An arginine projects from a strand of the target, the Cupin_2 domain-containing protein from Hyphomicrobiales, and meets the backbone of a designed nanobody's CDR3 loop. All structures and outcomes here are computed, so experiments could show different effects on binding.

Target: MPQFGRDDPSYDIADLRDYDLPPEAPALAQGLFRFNGINLRHCVIENGATDWLRHVDSDALFQVLDGELLVDLRLPDDAGIRNIVVKAGQVISIHAGVEHRTYSHGRAVLLVMDALAA

Starting nanobody: QVQLVETGGGSVQAGDSLTLSCAASERISYINILGWYRQVPGKEREPVAALNNGIKRTNYADSVEGRFTISRDNAKNTMYLRMSSLKPEDTAVYYCAAELVGIHGPPYDYWGQGTQVTVSS

Predicted complex (target, then binder):
């Protein structure tokens, strides 16, 4: 979908104050900025989960602003699944090619950065 | 899947006003960008107006700024384009469009079927 250009030539700003999910939604993601080949988004998850996924050519970065994010990594060579808890104030970088899924028990608020589609 | 249905198109005279409606099958508060696009036969679709929920911004094409107003009613799950001071150059098929963003991956784009607006001299 074609997009409008920037409103101000010098900067972009966004307000993150809208943390509440609609009553029936387990998650909401909103695009903030696209810069330097990166998609930046603000996400709220409440008891939600993603399917297993893998970014072939890019890393993915999750910054936890509030709550906790649970991350499962599928290890290579049948080495099993690693379970990681990412707490508020922490950032995780999941390297290209690593199969993962993310989920929450309760409310989690995130910034998410991943590569724009090639 | 998001279904989008445009209504309100028609034939009018130059200087008239017309309001287009776009009804959505999903809550529009979940939608990252809601927009109106138009296409003249033989040309590419061009953006007319958009509501960007992610950064709380409203944009207009230069050719319609001051004449067109995009708005929404979350309770009715409907987006509007109020077009005033219409010109023959505004004659086109008007499409509503929605961009949804997930936690990962590229955005999902959805389009309505289009509604014809014809402005006679």
């Amino acid at each position: 979908m074609p997009q409008f250009g920037r409103d101000d030539p010098s900067y972009d700003i966004a307000d993150l104050r809208d943390y509440d999910l609609p009553p029936e939604a387990p998650a909401l993601a909103q695009g903030l900025f696209r810069f330097n080949g990166i998609n930046l988004r603000h996400c709220v998850i409440e008891n939600g989960a993603t399917d297993w996924l893998r970014h072939v050519d890019s890393d993915a970065l999750f910054q936890v602003l509030d709550g906790e994010l649970l991350v499962d990594l599928r290890l290579p060579d049948d080495a099993g699944i690693r379970n990681i808890v990412v707490k508020a104030g922490q950032v995780i970088s999941i390297h290209a090619g690593v199969e993962h899924r993310t989920y929450s028990h309760g409310r989690a608020v995130l910034l998410v950065m991943d590569a724009l589609a090639a | 899947q998001v279904q989008l249905v445009e209504t309100g198109g028609g034939s009018v005279q130059a200087g008239d006003s017309l309001t287009l409606s776009c009804a959505a099958s999903e809550r529009i508060s979940y939608i990252n960008i809601l927009g109106w696009y138009r296409q003249v036969p033989g040309k590419e679709r061009e953006p007319v107006a958009a509501l960007n929920n992610g950064i709380k911004r409203t944009n207009y094409a230069d050719s319609v700024e001051g004449r067109f107003t995009i708005s929404r009613d979350n309770a009715k799950n409907t987006m509007y384009l109020r077009m005033s001071s219409l010109k023959p150059e505004d004659t086109a098929v008007y499409y509503c469009a929605a961009e949804l963003v997930g936690i990962h991956g590229p955005p999902y784009d959805y389009w309505g079927q289009g509604t014809q607006v014809t402005v006679s001299s």

Numbering is sequential along each chain and follows no antibody scheme. The arginine is target R41, and the site extends from it to the target's N-terminus and a loop spanning roughly D20 to A29. Each step mutates the working design, the best nanobody so far.

## Step 1: G102I

G102I, in CDR3, is predicted to strengthen binding and is carried forward. Isoleucine keeps glycine's backbone hydrogen bond to target R41 and adds no contact itself. Elsewhere, binder N53 gains a hydrogen bond to target D20, and binder K56 one to the backbone of target D18. Replacing flexible glycine may help hold the loop in a useful shape.

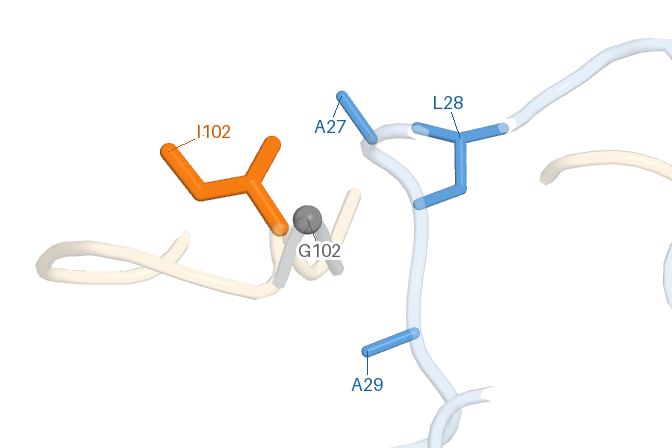
G102I near target A27, L28 and A29, with the old side chain gray, the new one orange and target residues blue. Each close-up shows one of several predicted models, with close polar atoms joined by dashes; the text follows the consensus of the predictions, so the two can differ.

## Step 2: A98L

With A98L, at the base of CDR3, the design ranks lower. Both side chains only graze target M1, while binder Y30, N32 and N53 lose contacts with target A25, Q30 and D20, respectively. The extra bulk may disturb how the loops sit.

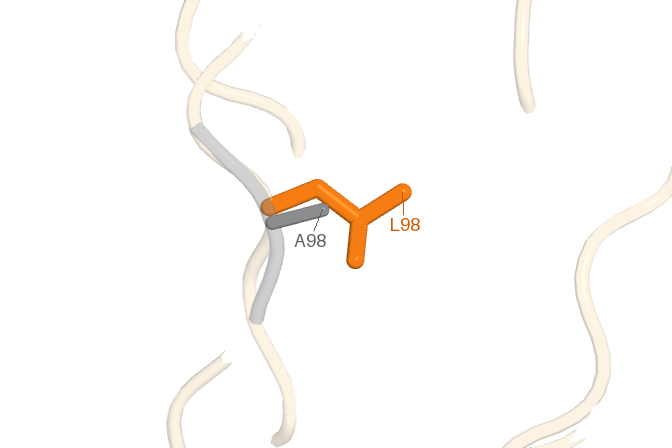
A98L, with no target residue near enough to draw.

## Step 3: K56Y and I103W

Together, K56Y in CDR2 and I103W in CDR3 are predicted to weaken binding. Tyrosine gives up lysine's salt bridge to target D20 and hydrogen bond to the D18 backbone. Tryptophan still lies against target A27, C43 and I45 and reaches further, to T50 and T102, but loses isoleucine's backbone hydrogen bond with A27. Either mutation could be responsible.

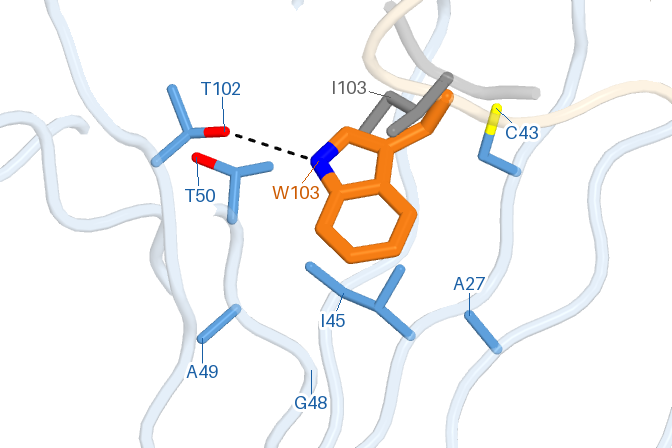
I103W among target A27, C43, I45, T50 and T102.

## Step 4: S29V

The modelled interface deteriorates with S29V in CDR1. Serine only brushes target L21 and P22, whereas valine rests against P22. That nonpolar contact apparently fails to offset losses elsewhere, including the hydrogen bonds from binder N53 to target D20 and from binder V101 to the backbone of target A29.

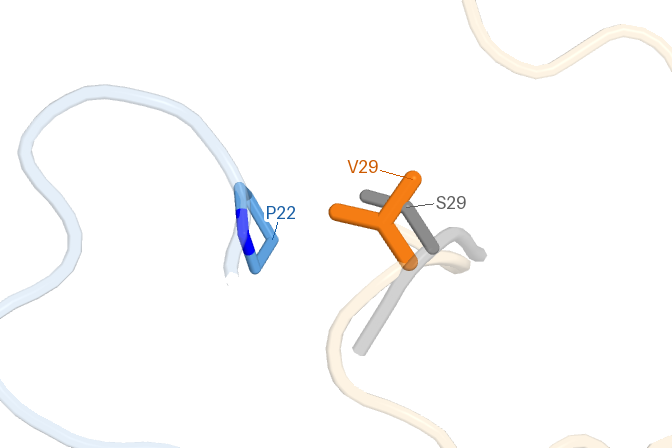
S29V beside target P22.

## Step 5: H104S

The CDR3 mutation H104S is predicted to bind better and joins the working design. Histidine lies against target T50, L53 and F62 and hydrogen-bonds to T102; serine instead hydrogen-bonds to target H55. Binder I103 now reaches target T50, and the backbone of binder G105 bonds to target D114. A small polar side chain may let the loop settle more closely into this pocket.

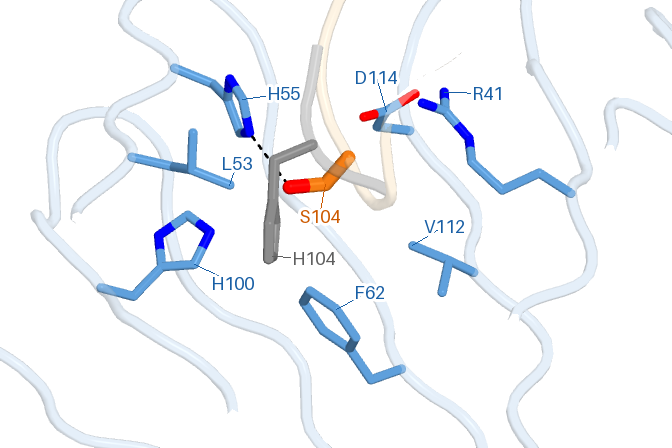
H104S with target R41, L53, H55, F62 and D114.

## Step 6: I33T

I33T, in CDR1, leaves the ranking about the same and is not kept. Threonine touches target M1 as isoleucine does, suggesting that a smaller, more polar branched side chain can serve equally here.

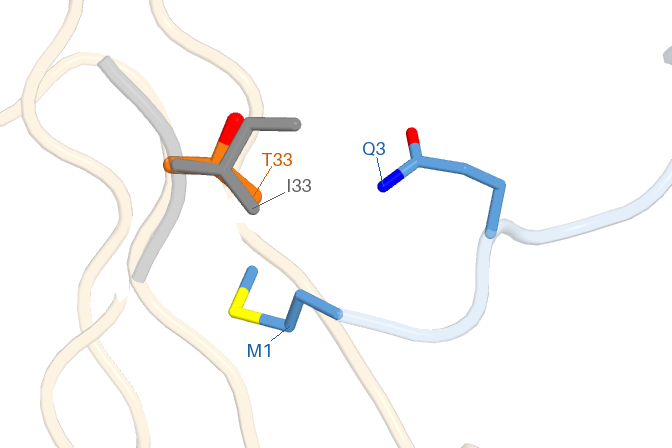
I33T next to target M1 and Q3.

## Step 7: S29V

Tried on the design that now carries S104, S29V again ranks lower. Serine skims target L21, and valine only skims P22 and L28. Binder N53 and K56 both lose their bonds to target D20. With or without a firm contact of its own, valine seems to unsettle the surrounding interface.

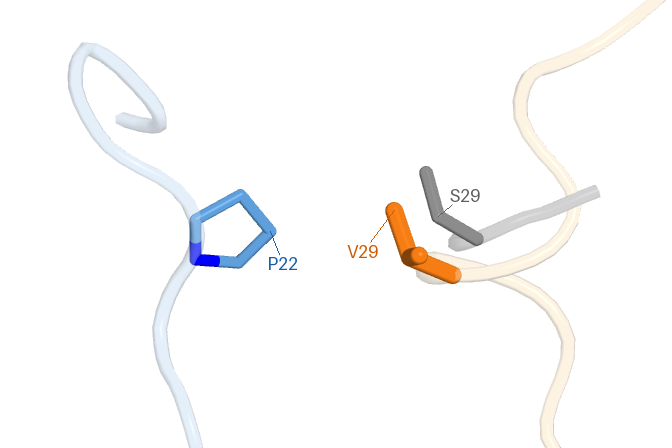
S29V near target P22.

## Step 8: G105H

G105H, in CDR3, is predicted to bind worse. Glycine's backbone hydrogen-bonds to target R41, H55 and D114. Histidine keeps only the R41 bond and leans on target L53, although binder S104 picks up a backbone bond to H55. The polar network probably fits best with no side chain here.

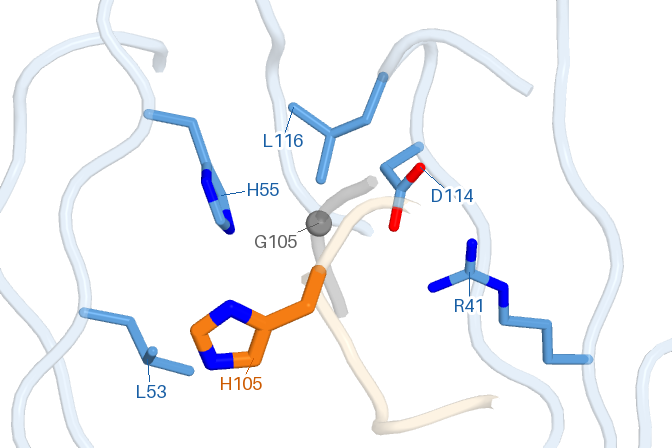
G105H among target R41, L53, H55, D114 and L116.

## Step 9: N53P

With N53P in CDR2, the modelled interface deteriorates sharply. Asparagine hydrogen-bonds to target D20 and, through its backbone, to Q30; proline makes only glancing contact with Q30. Proline has neither a polar side chain nor a backbone NH, and its ring may also reshape the loop, since binder K56 loses its bond to the backbone of target D18.

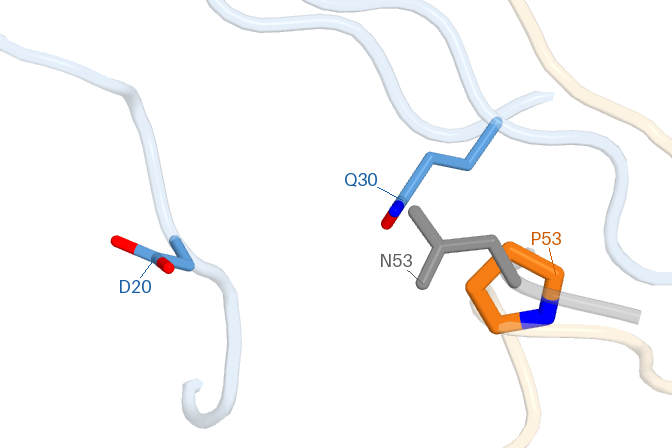
N53P beside target D20 and Q30.

## Step 10: S104F

S104F, in CDR3, ranks far lower. Phenylalanine trades serine's hydrogen bond to target H55 for contacts with T50, L53, F62 and T102, much like those of the original histidine. Binder N53 and K56 also lose hydrogen bonds to target D20 and D18. Both rings fare worse than serine, suggesting that the polar bond and a compact fit matter more than filling the pocket.

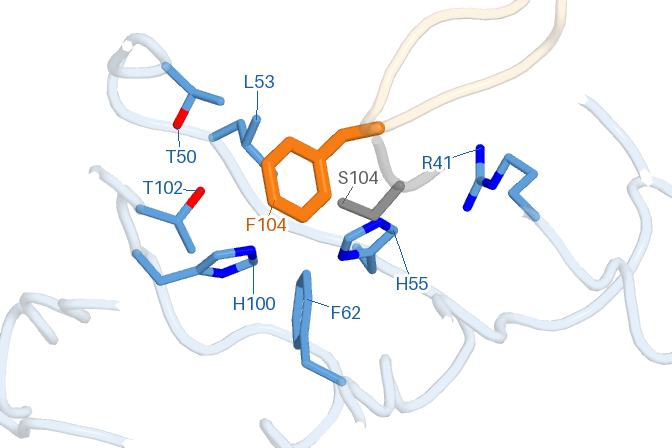
S104F with target T50, L53, H55, F62 and T102.

## Step 11: Y30I and G54T

Combining Y30I in CDR1 with G54T in CDR2 is predicted to weaken binding greatly. Isoleucine keeps tyrosine's contacts with target P22 and L28 and adds L21. Threonine presses against target Q30, G31 and L32, which glycine only grazes. Meanwhile binder I55 loses target A14 and L32, and binder N53 loses D20. Crowding in CDR2 is plausible, but the two effects cannot be separated.

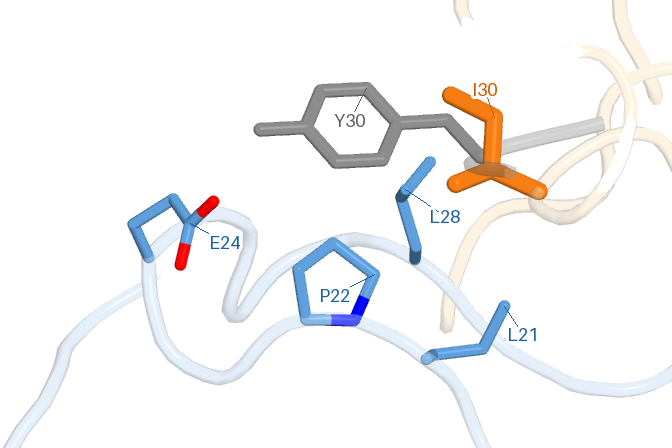
Y30I against target L21, P22, E24 and L28.

## Step 12: G54R

On its own, G54R in CDR2 is predicted to bind far worse. Arginine lies against target Q30, where glycine makes little contact, and neighbouring binder N53 and K56 lose their hydrogen bonds to target D20 and D18. As with threonine, a side chain here may push the loop away from its partners.

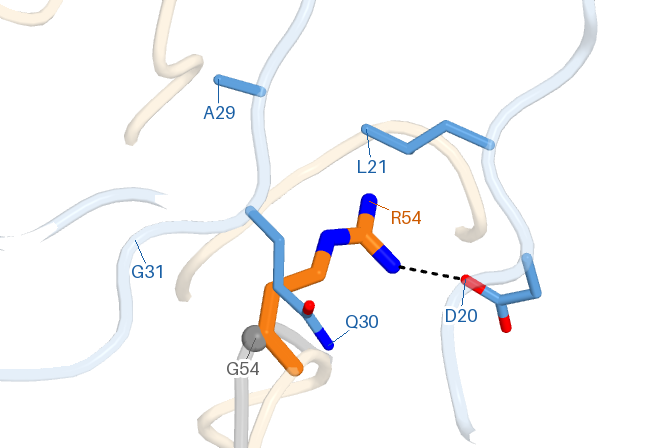
G54R near target D20, L21, A29, Q30 and G31.

## Step 13: I102P and Y108K

The modelled interface improves with the CDR3 pair I102P and Y108K, and both enter the working design. Proline preserves the backbone hydrogen bond to target R41, while neither tyrosine nor lysine at 108 touches the target consistently. Binder S29, Y30 and I103 gain contacts with target P22, P26 and L28, respectively, though binder E99 loses its salt bridge to target R34. Proline may stiffen the loop further, but neither mutation can be credited alone.

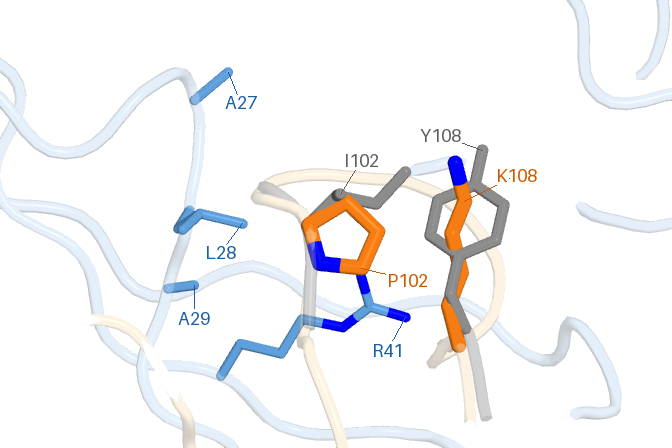
I102P and Y108K, with target A27, L28, A29 and R41.

## Step 14: I103D

The design ranks far lower with I103D in CDR3. Isoleucine nestles among target A27, L28, C43, I45 and T50. The aspartate variant cannot be placed reliably on the target, so its contacts are unknown. Burying a charge in this largely nonpolar pocket is a likely cause.

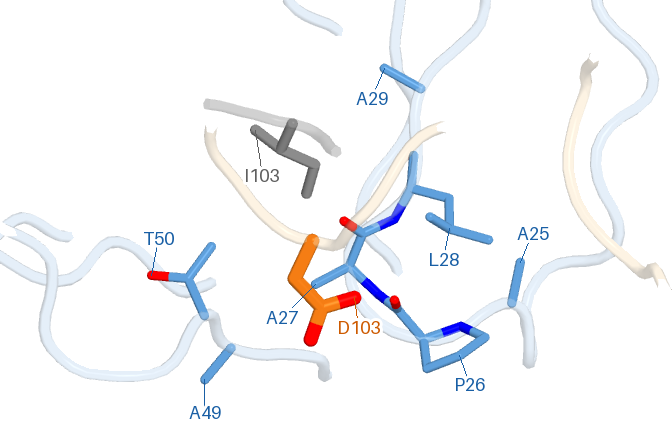
I103D laid onto the earlier design's pose, near target A27, L28, A49 and T50.

## Step 15: N32L

N32L, in CDR1, is predicted to weaken binding substantially. Asparagine touches target Q30 and hydrogen-bonds to the G31 backbone. Leucine keeps the Q30 contact and adds L21, but its side chain cannot hydrogen-bond. The two are similar in size, which points to the lost amide as the likely reason.

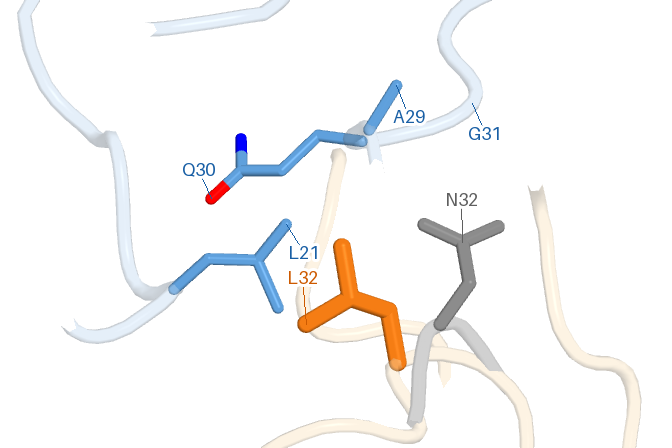
N32L beside target L21, A29, Q30 and G31.

## Step 16: N53H and V101L

N53H in CDR2 together with V101L in CDR3 ranks far lower. Histidine lacks asparagine's hydrogen bond to target D20, though its backbone bonds to Q30. Leucine keeps valine's contacts with target A29 and R41 but exchanges G31 for Q30. The loss at D20 echoes N53P, yet leucine may share the blame.

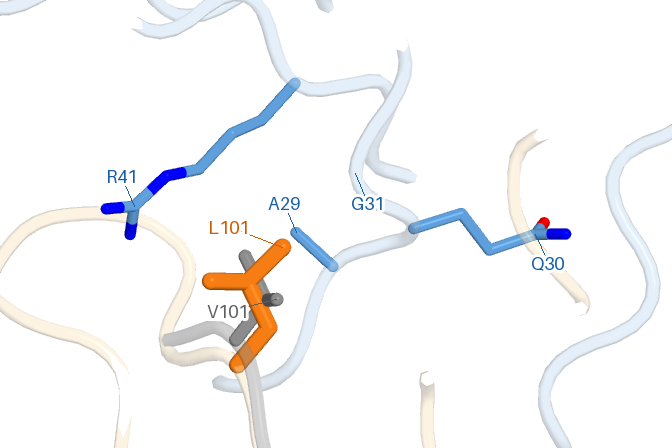
V101L with target A29, Q30, G31 and R41.

## The resulting design

The best design comes from step 13 and differs from the start by G102P, H104S and Y108K. It is predicted to bind far better than the starting nanobody, and its modelled interface is of moderate confidence.

Final nanobody: QVQLVETGGGSVQAGDSLTLSCAASERISYINILGWYRQVPGKEREPVAALNNGIKRTNYADSVEGRFTISRDNAKNTMYLRMSSLKPEDTAVYYCAAELVPISGPPKDYWGQGTQVTVSS

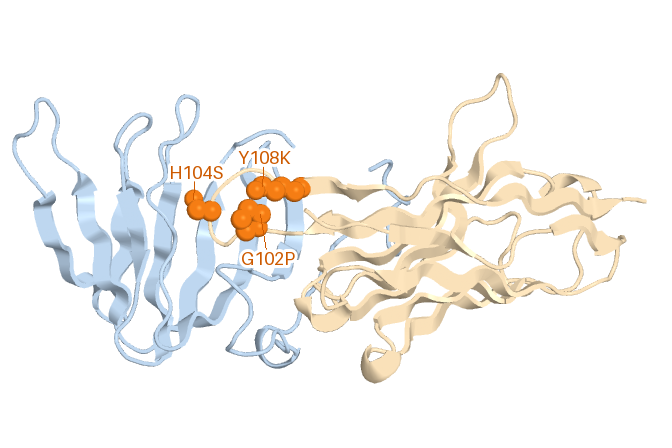
The whole final complex, with the target pale blue, the binder pale orange and the side chains that differ from the start as orange spheres.

## What the target favors

The predictions favor a CDR3 whose backbone hydrogen-bonds to target A27, A29, R41 and D114. In that loop, binder position 102 suits a conformationally restricted residue, and 103 an aliphatic one against target C43 and I45. Position 104 does best as a small polar residue facing target H55, and 105 as glycine.

In the other loops, they favor binder N32 against the backbone of target G31, N53 and probably K56 against target D20, and glycine at 54. Binder Y37, D109 and W111 hold target M1 and P2 in both the starting and final models, though these positions are never varied.

The predictions disfavor a charge like aspartate at binder 103, rings at 104 and 105, added bulk at 29, 54 and 98, and loss of the amides at 32 and 53. Extra nonpolar contact repeatedly fails to help when nearby hydrogen bonds disappear with it.